# Binder swaps against gamma-L-glutamyl-butirosin B gamma-glutamyl cyclotransferase

The target is gamma-L-glutamyl-butirosin B gamma-glutamyl cyclotransferase.

Target sequence (possibly one domain of it): MTPVRLPFFVYGTLRPGEVNHDLFLRGRVRCEEPGRLPGALLYDGPGYPYVVEEPHGGPVRGELVTADPGEYDELLTALDELEEYRPRDPRNLYERVAREVVRVADGTAVRAWVYVAAPSVAARLRSRGTLIGSGDWLTRRPAAPPPPPAPRTP

Starting minibinder, the first working design: NDERERRRNRANGRLSYTESEKDRLTDLSVGIRRRQRLLADGKASEETKARFRAEIAEFERQIEEIRKLNQ

A model of the two together, with the target as the first chain:
């Protein structure tokens, strides 16, 4: 099966001005533009963020990044290594998933790779994580952890 | 040779790090992130946490040296 080639939605340390942007994206990218990821919340890890999927959350702000064609495979490999993602590994902290991201310039949906918190990490973040209420890593002001879901009344 | 590759890249208008530098930058960045996760986990002894912080600082220094060569 031929792997699908998608842009990457970057929302944390790979965003412009962040440490990994120069280290990983310099010379490998032909297009970079603002995007919004709906149905997601942004948490501080700390020091690097996680996205946790939440149907009524969002948006999380970031950039859609399109690799130069000759750089795509190496960039995908490098980003999987950076996030320590391996397919079907229960020890993953991130999962790489394809999601619809809204292109800010024209409001259209773009399918993109997103590194989201793995289920075990997402559970911890929902319980005691530090929410970045703005959804924007670049202008972040950590918020108090979200309250636990209300218990059902008997 | 990295210096020769770097000069060739500049002469061709390419801003890329060399292939060797890309590999090193990935390894250094993974090493930092792994230690940051272990610090955030909070289970390590204070002695081990101090070691992790020192290792992170050294990896950051090596990254900065590579960046300086490519400015």

Every structure and every binding effect described here was computed, not measured.

## R34I/R37M

What happens when two arginines on the binder's helix 2 both become uncharged, as isoleucine and methionine?

Prediction: R34I/R37M is expected to be a much weaker binder, so the starting design stays. In that design both arginines form salt bridges with the target's E84, and R37 also rests against the target's Y48 and L93. The model finds no dependable placement for the new side chains. A likely reason is the loss of two positive charges beside an acidic residue, though the pair cannot be separated here.

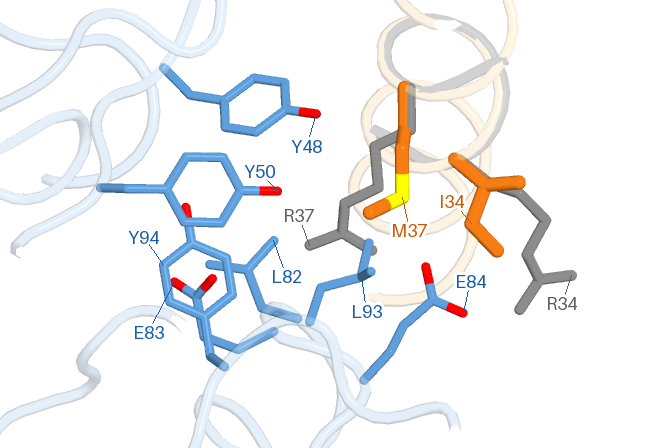
Close-up of R34I/R37M laid onto the earlier design's pose, old side chains gray, new ones orange and target residues blue, among them Y48, E83, E84 and L93. Dashes in these pictures mark polar contacts in a single prediction; only those that persist from model to model count as bonds in the text.

## L25F

L25 is a hydrophobic residue on the binder's helix 2. Does a larger, aromatic one serve better?

Prediction: The modelled interaction gets weaker with L25F, and the working design is unchanged. L25 sits against the target's L23, one hydrophobic side chain on another. Phenylalanine keeps that character, but the model cannot place it reliably. Its extra bulk may be hard to fit in this version of the binder.

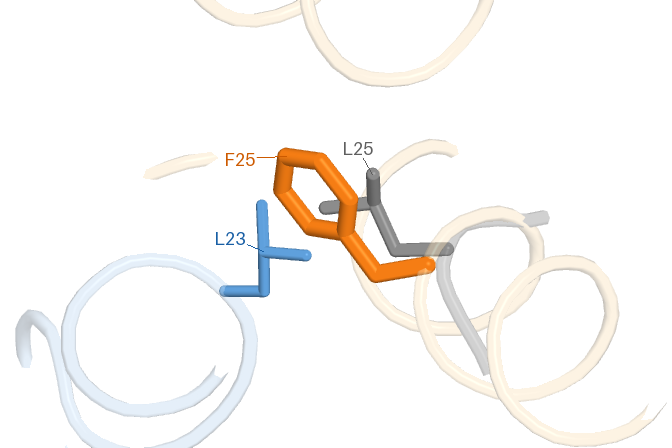
Close-up of L25F laid onto the earlier design's pose, with the target's L23.

## S29F/R67F

Here phenylalanine replaces a small polar residue on helix 2 and an arginine on helix 3 of the binder. Do two aromatic rings help?

Prediction: S29F/R67F is predicted to diminish binding greatly, and it is set aside. Before the swap, S29 touches the target's F24, while R67 lies along D22 and L23 and forms a salt bridge with D22. No trustworthy pose emerges afterwards. Phenylalanine cannot replace arginine's charge opposite D22, which probably matters, but the share due to S29F is unknown.

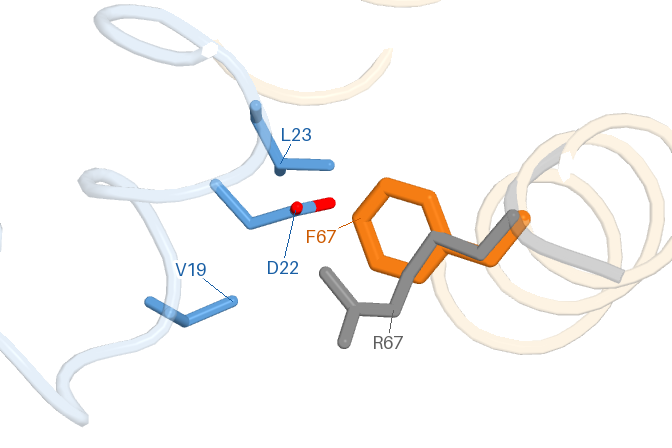
Close-up of R67F laid onto the earlier design's pose, with the target's V19, D22 and L23.

## Y17E/R37F

This candidate puts an acid in place of a loop tyrosine, and an aromatic residue in place of an arginine on helix 2. What follows?

Prediction: A weaker binder is expected from Y17E/R37F, so the starting design remains the one to beat. Y17 hydrogen-bonds to the target's D22 and also contacts L23 and R26; R37 pairs with E84. The variant's own contacts cannot be read with confidence. Glutamate would bring a negative charge near D22, and phenylalanine would remove a positive one near E84. Either could hurt, and the test does not say which does.

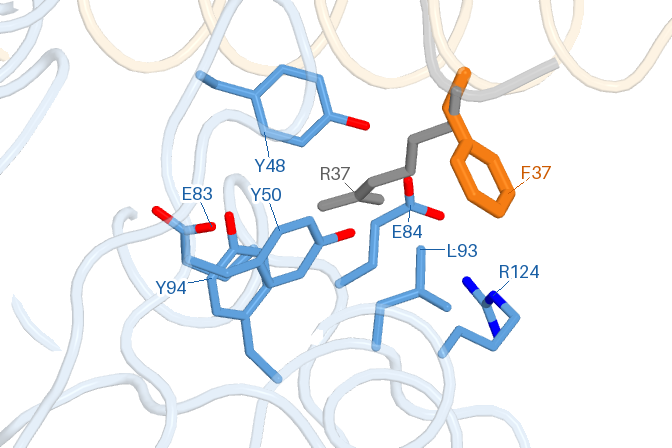
Close-up of R37F laid onto the earlier design's pose, with target residues including Y48, E83, E84 and L93.

## A11R

A11 lies on the binder's helix 1, away from the target. Can a long, charged side chain there change anything?

Prediction: A11R is predicted to diminish binding, and the working design keeps its alanine. A11 has no steady contact with the target, and the variant's pose is too uncertain to show whether arginine gains one. The contacts therefore offer no explanation.

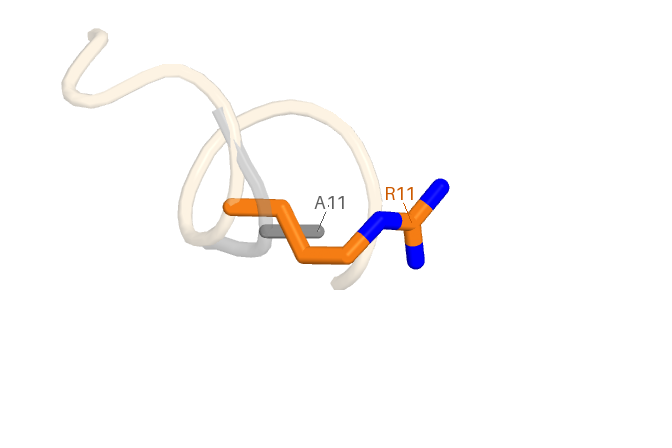
Close-up of A11R laid onto the earlier design's pose, with no target residue close enough to be drawn.

## F59Y

F59 is on the binder's helix 3. What does the added hydroxyl of a tyrosine do?

Prediction: F59Y is expected to be a stronger binder, and it becomes the working design. Neither phenylalanine nor tyrosine makes a steady contact with the target at this position. Any benefit is presumably indirect, perhaps through the binder's own fold, since tyrosine is aromatic like phenylalanine but more polar. The contacts themselves leave the gain unexplained.

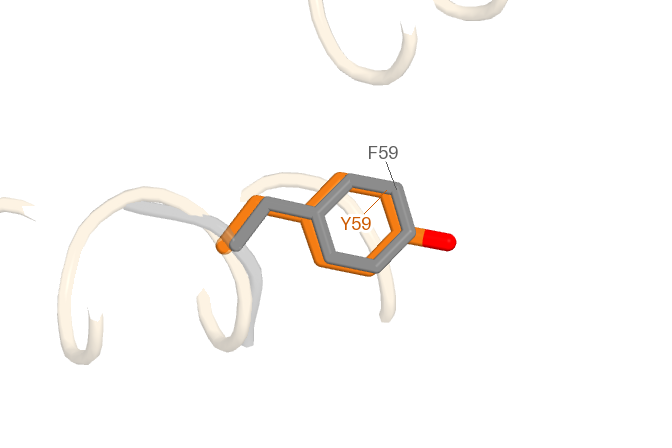
Close-up of F59Y, with no target residue close enough to be drawn.

## L25M/R37Q

With Y59 in place, two helix 2 residues of the binder change together: leucine to methionine, and arginine to glutamine. Are these milder swaps tolerated?

Prediction: The modelled interaction gets much weaker with L25M/R37Q, and the F59Y design stays. There, L25 meets the target's L23, while R37 hydrogen-bonds to Y48, pairs with E84 and touches L93. The variant yields no pose worth reading. Glutamine is polar but uncharged, so losing the salt bridge to E84 is a plausible cause; the effect of L25M remains hidden.

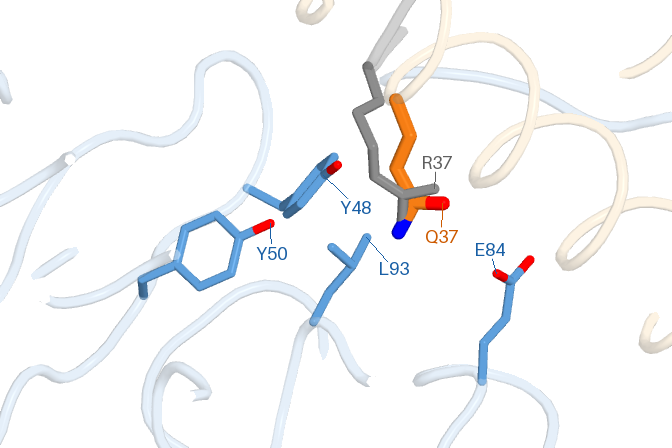
Close-up of R37Q, with the target's Y48, Y50, E84 and L93.

## L25F, on the F59Y design

Does phenylalanine at position 25 of helix 2 fare differently now that the binder carries Y59?

Prediction: L25F is predicted to diminish binding greatly, so leucine remains. As before, L25 lies against the target's L23, and the phenylalanine cannot be placed with any assurance. Both residues are hydrophobic, so polarity is not the problem; size may be, at least in this background.

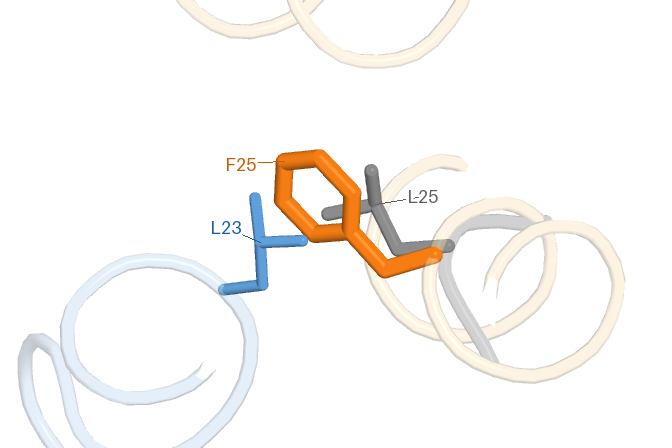
Close-up of L25F laid onto the earlier design's pose, with the target's L23.

## A11R, on the F59Y design

What does the helix 1 arginine do in the same updated binder?

Prediction: Binding is expected to be about the same with A11R, and the working design does not change. Neither alanine nor arginine holds a steady contact with the target here. That absence fits a neutral result, though it does not account for the loss this swap showed in the starting design.

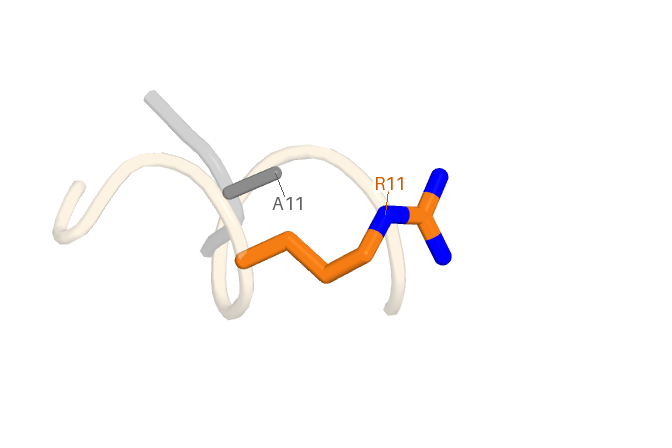
Close-up of A11R, with no target residue close enough to be drawn.

## A11R/K43G

Now A11R is joined by a second swap, lysine to glycine at position 43 in a binder loop. Does the pair behave like A11R alone?

Prediction: A11R/K43G is predicted to boost binding greatly, and it becomes the working design, with Y59 retained. Neither position touches the target steadily, before or after. Elsewhere, the binder's Q36 gains contact with the target's Y48, while K22 gives up its salt bridge with E71. Because A11R alone was neutral in this background, the gain depends on K43G, either by itself or together with R11. Glycine's flexibility may suit the loop, but the contacts do not prove it.

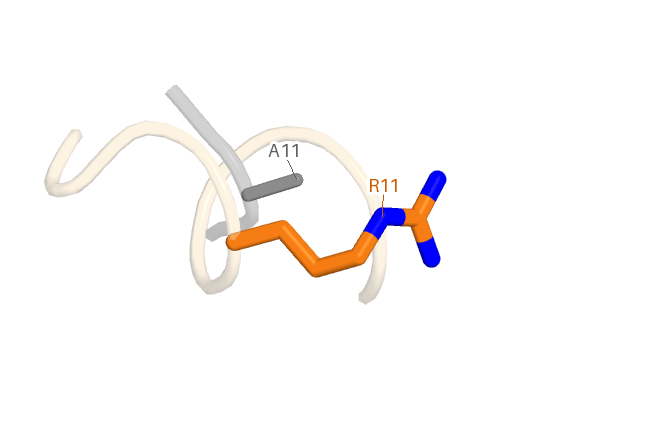
Close-up of A11R, with no target residue close enough to be drawn.

## R37Q

Glutamine at position 37 of helix 2 now stands alone as a swap. Can a polar, neutral side chain do the arginine's work?

Prediction: R37Q is expected to be a weaker binder, and the arginine stays. R37 forms a salt bridge with the target's E84 and lies against L93. Glutamine instead touches P46 and hydrogen-bonds to Y48. These new contacts apparently do not make up for the lost charge pairing.

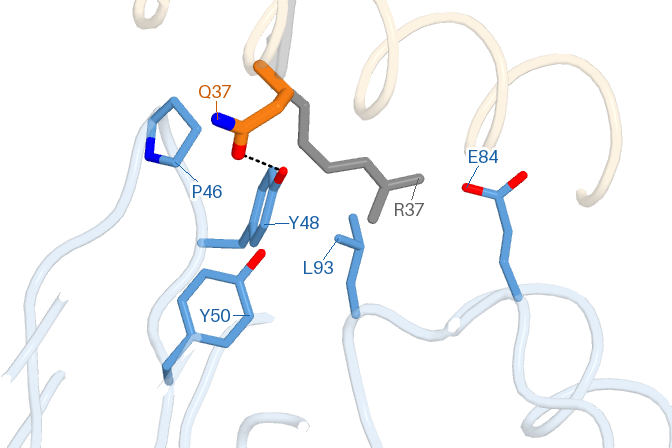
Close-up of R37Q, with the target's P46, Y48, Y50, E84 and L93.

## N70I

N70 lies near the end of the binder's helix 3. What if this polar residue turns hydrophobic?

Prediction: The modelled interaction gets much weaker with N70I, which is not kept. N70 makes a hydrogen bond to the target's R26 through its backbone, not its side chain, so the swap does not directly remove the bonding group. The variant has no reliable pose. Isoleucine may simply be less at home beside a charged arginine, but the contacts cannot settle it.

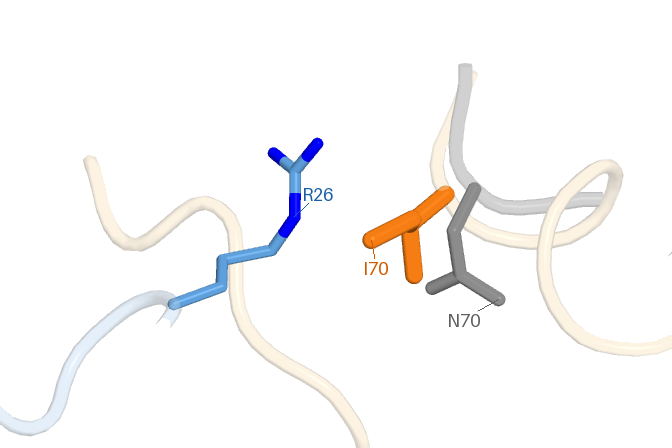
Close-up of N70I, with the target's R26.

## S29P/R34F

Two helix 2 positions change at once: serine to proline, and arginine to phenylalanine. How does the binder cope?

Prediction: S29P/R34F is predicted to diminish binding greatly, leaving the working design in place. S29 hydrogen-bonds to the target's N20 and touches F24; R34 lies against E84 and forms a salt bridge with it. The new contacts cannot be trusted. Proline tends to disrupt helices and phenylalanine has no charge for E84, so both swaps are suspects and neither is singled out.

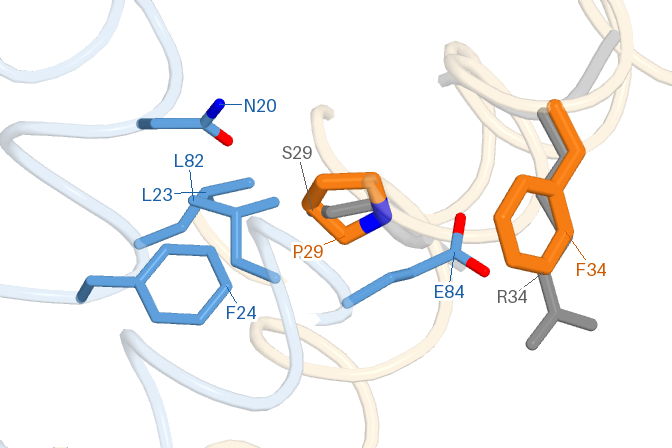
Close-up of S29P/R34F laid onto the earlier design's pose, with the target's N20, L23, F24, L82 and E84.

## R33S

R33 is another arginine on the binder's helix 2. Is a short polar serine enough there?

Prediction: A weaker binder is expected from R33S, and R33 is retained. The arginine hydrogen-bonds to the target's T13, forms a salt bridge with E83 and reaches Y48 and L82. Serine keeps only a faint touch on L82. The whole pose shifts, and R37 now pairs with E83, yet this does not seem to compensate. Serine is probably too short, and it lacks the charge.

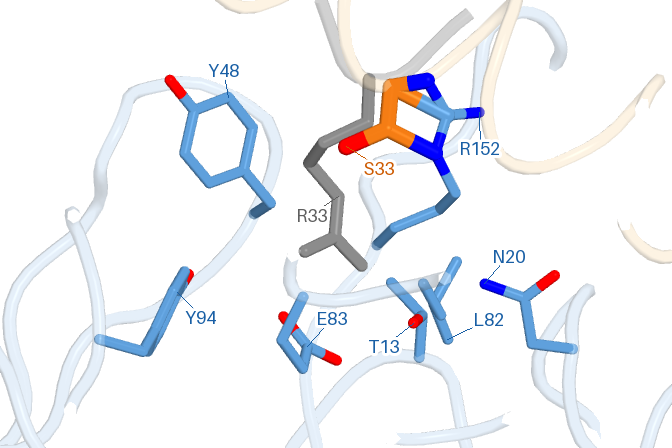
Close-up of R33S, with target residues including T13, Y48, L82 and E83.

## L25F, on the A11R/K43G design

The binder now carries R11, G43 and Y59. Does phenylalanine at position 25 of helix 2 suit this version?

Prediction: L25F is expected to be a stronger binder, and it enters the working design. Phenylalanine meets the target's L23, just as leucine did. Nearby, Q36 moves its contact from Y48 to P46, R37 gains a hydrogen bond to Y48, and Y17 loses contact with L23. An aromatic ring can suit a hydrophobic neighbor, but the same swap fell short in two earlier backgrounds, so its value seems to depend on the rest of the binder.

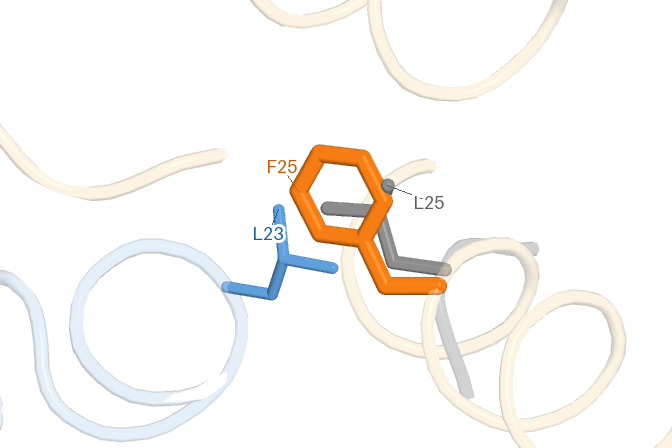
Close-up of L25F, with the target's L23.

## E19P/I63L

One swap puts proline in place of a glutamate on helix 2; the other exchanges isoleucine for leucine on helix 3. What is the joint effect?

Prediction: The modelled interaction gets much weaker with E19P/I63L, so neither swap is adopted. E19 sits near the target's E74, a pairing of like charges, and I63 rests against L23. Removing the repulsion might sound helpful, but no dependable pose results. Proline's poor fit within helices is one possible cause, though I63L was not tested apart from it.

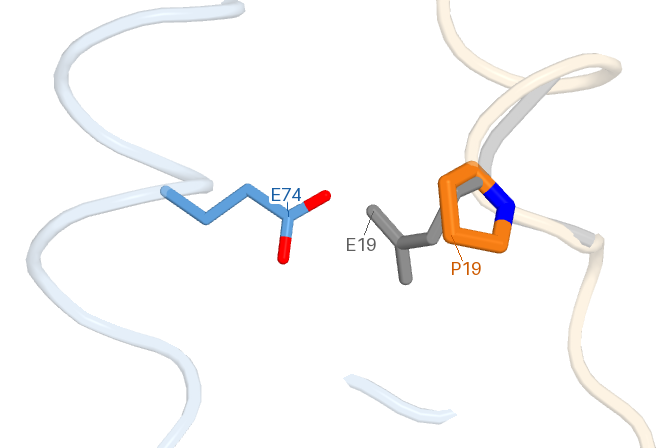
Close-up of E19P laid onto the earlier design's pose, with the target's E74.

## R34W

Can the large aromatic ring of tryptophan stand in for the arginine at position 34 of helix 2?

Prediction: R34W is predicted to diminish binding greatly, and R34 stays. The arginine touches the target's E84 and forms a salt bridge with it; tryptophan only grazes that residue. R33 also loses its contact with L82, and R37 its hydrogen bond to Y48. The likeliest reason is that an uncharged ring cannot pair with an acid.

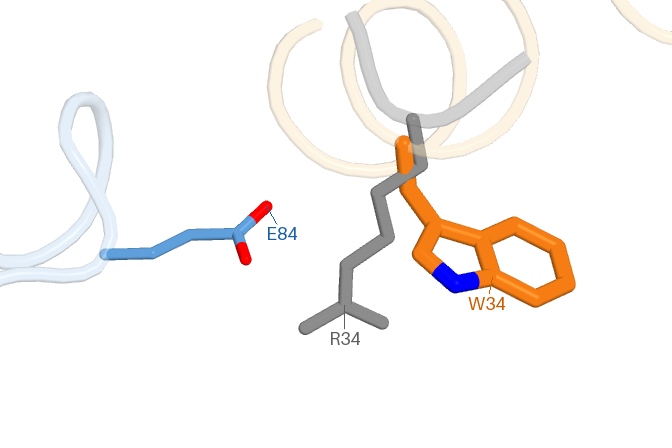
Close-up of R34W, with the target's E84.

## K68Y

K68 is on the binder's helix 3 and has no steady contact with the target. Is it free to become tyrosine?

Prediction: K68Y is expected to be a much weaker binder, and the lysine is kept. Tyrosine finds no steady contact either. The one recorded change is that Q36 loses its touch on the target's P46, which seems too little to explain so large a drop.

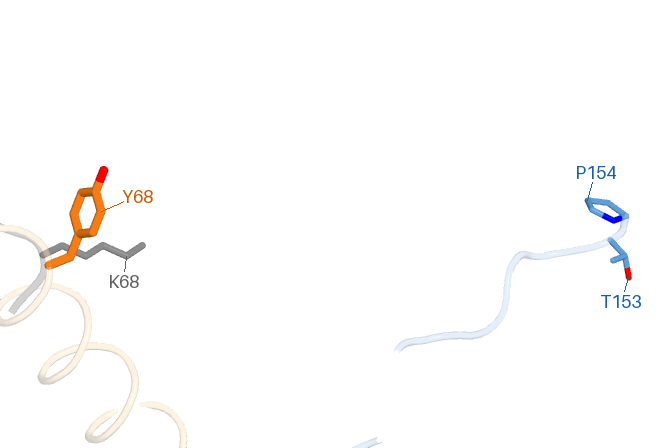
Close-up of K68Y, with the target's T153 and P154.

## R67S

R67 lies on the binder's helix 3. Does a small polar serine suffice in its place?

Prediction: The modelled interaction gets much weaker with R67S, and the working design stands. R67 lies along the target's D22 and L23 and forms a salt bridge with D22. The serine variant has no pose firm enough to interpret. Serine is shorter and uncharged, so losing the pairing with D22 is a reasonable explanation.

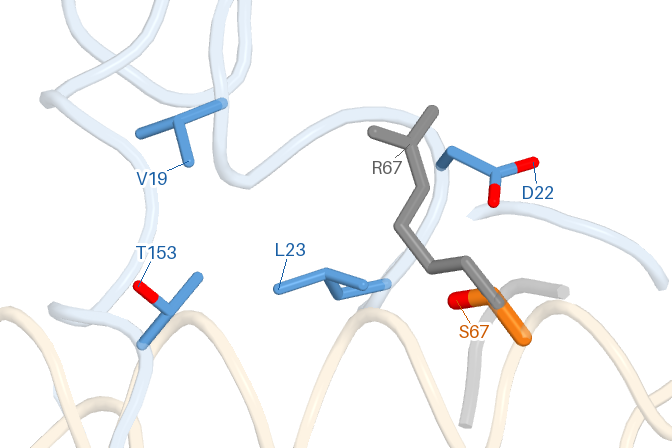
Close-up of R67S, with the target's V19, D22, L23 and T153.

## The overall best design

The best design is the one reached with L25F on the A11R/K43G background. It differs from the start by A11R, L25F, K43G and F59Y, and is predicted to bind far more strongly.

Final sequence: NDERERRRNRRNGRLSYTESEKDRFTDLSVGIRRRQRLLADGGASEETKARFRAEIAEYERQIEEIRKLNQ

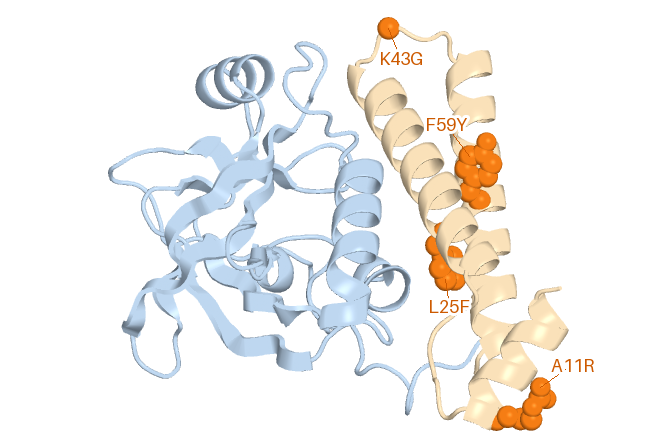
The whole final complex, target pale blue and binder pale orange, with the side chains that differ from the start as orange spheres.

## What this target wants from a binder

The predictions favor a row of arginines on helix 2 facing the target's acidic E83 and E84. At positions 33, 34 and 37, single swaps to serine, tryptophan and glutamine respectively all weaken the modelled binding. A long, positively charged side chain is the safest choice at each. On helix 3, R67 plays a similar part opposite D22, and serine there is predicted to be a poor substitute.

Position 25 calls for a hydrophobic side chain against L23. Phenylalanine is favored only in the binder that also carries R11, G43 and Y59; in the two earlier versions, leucine did better. Around D22 and R26, the models rely on Y17 and on backbone hydrogen bonds from L15 and N70. Keeping N70 is favored, while the case for Y17 is less certain because Y17E was tried only alongside R37F. The same caution applies to S29, whose replacements always came with another swap.

What to avoid, on this evidence, is trading the interface arginines for neutral residues, however large or polar. Proline within helix 2 also looks risky, though it was never tested alone. Finally, positions without target contact still deserve care: F59Y helps, K43G appears to help at least alongside A11R, and K68Y hurts, all for reasons the contacts do not reveal.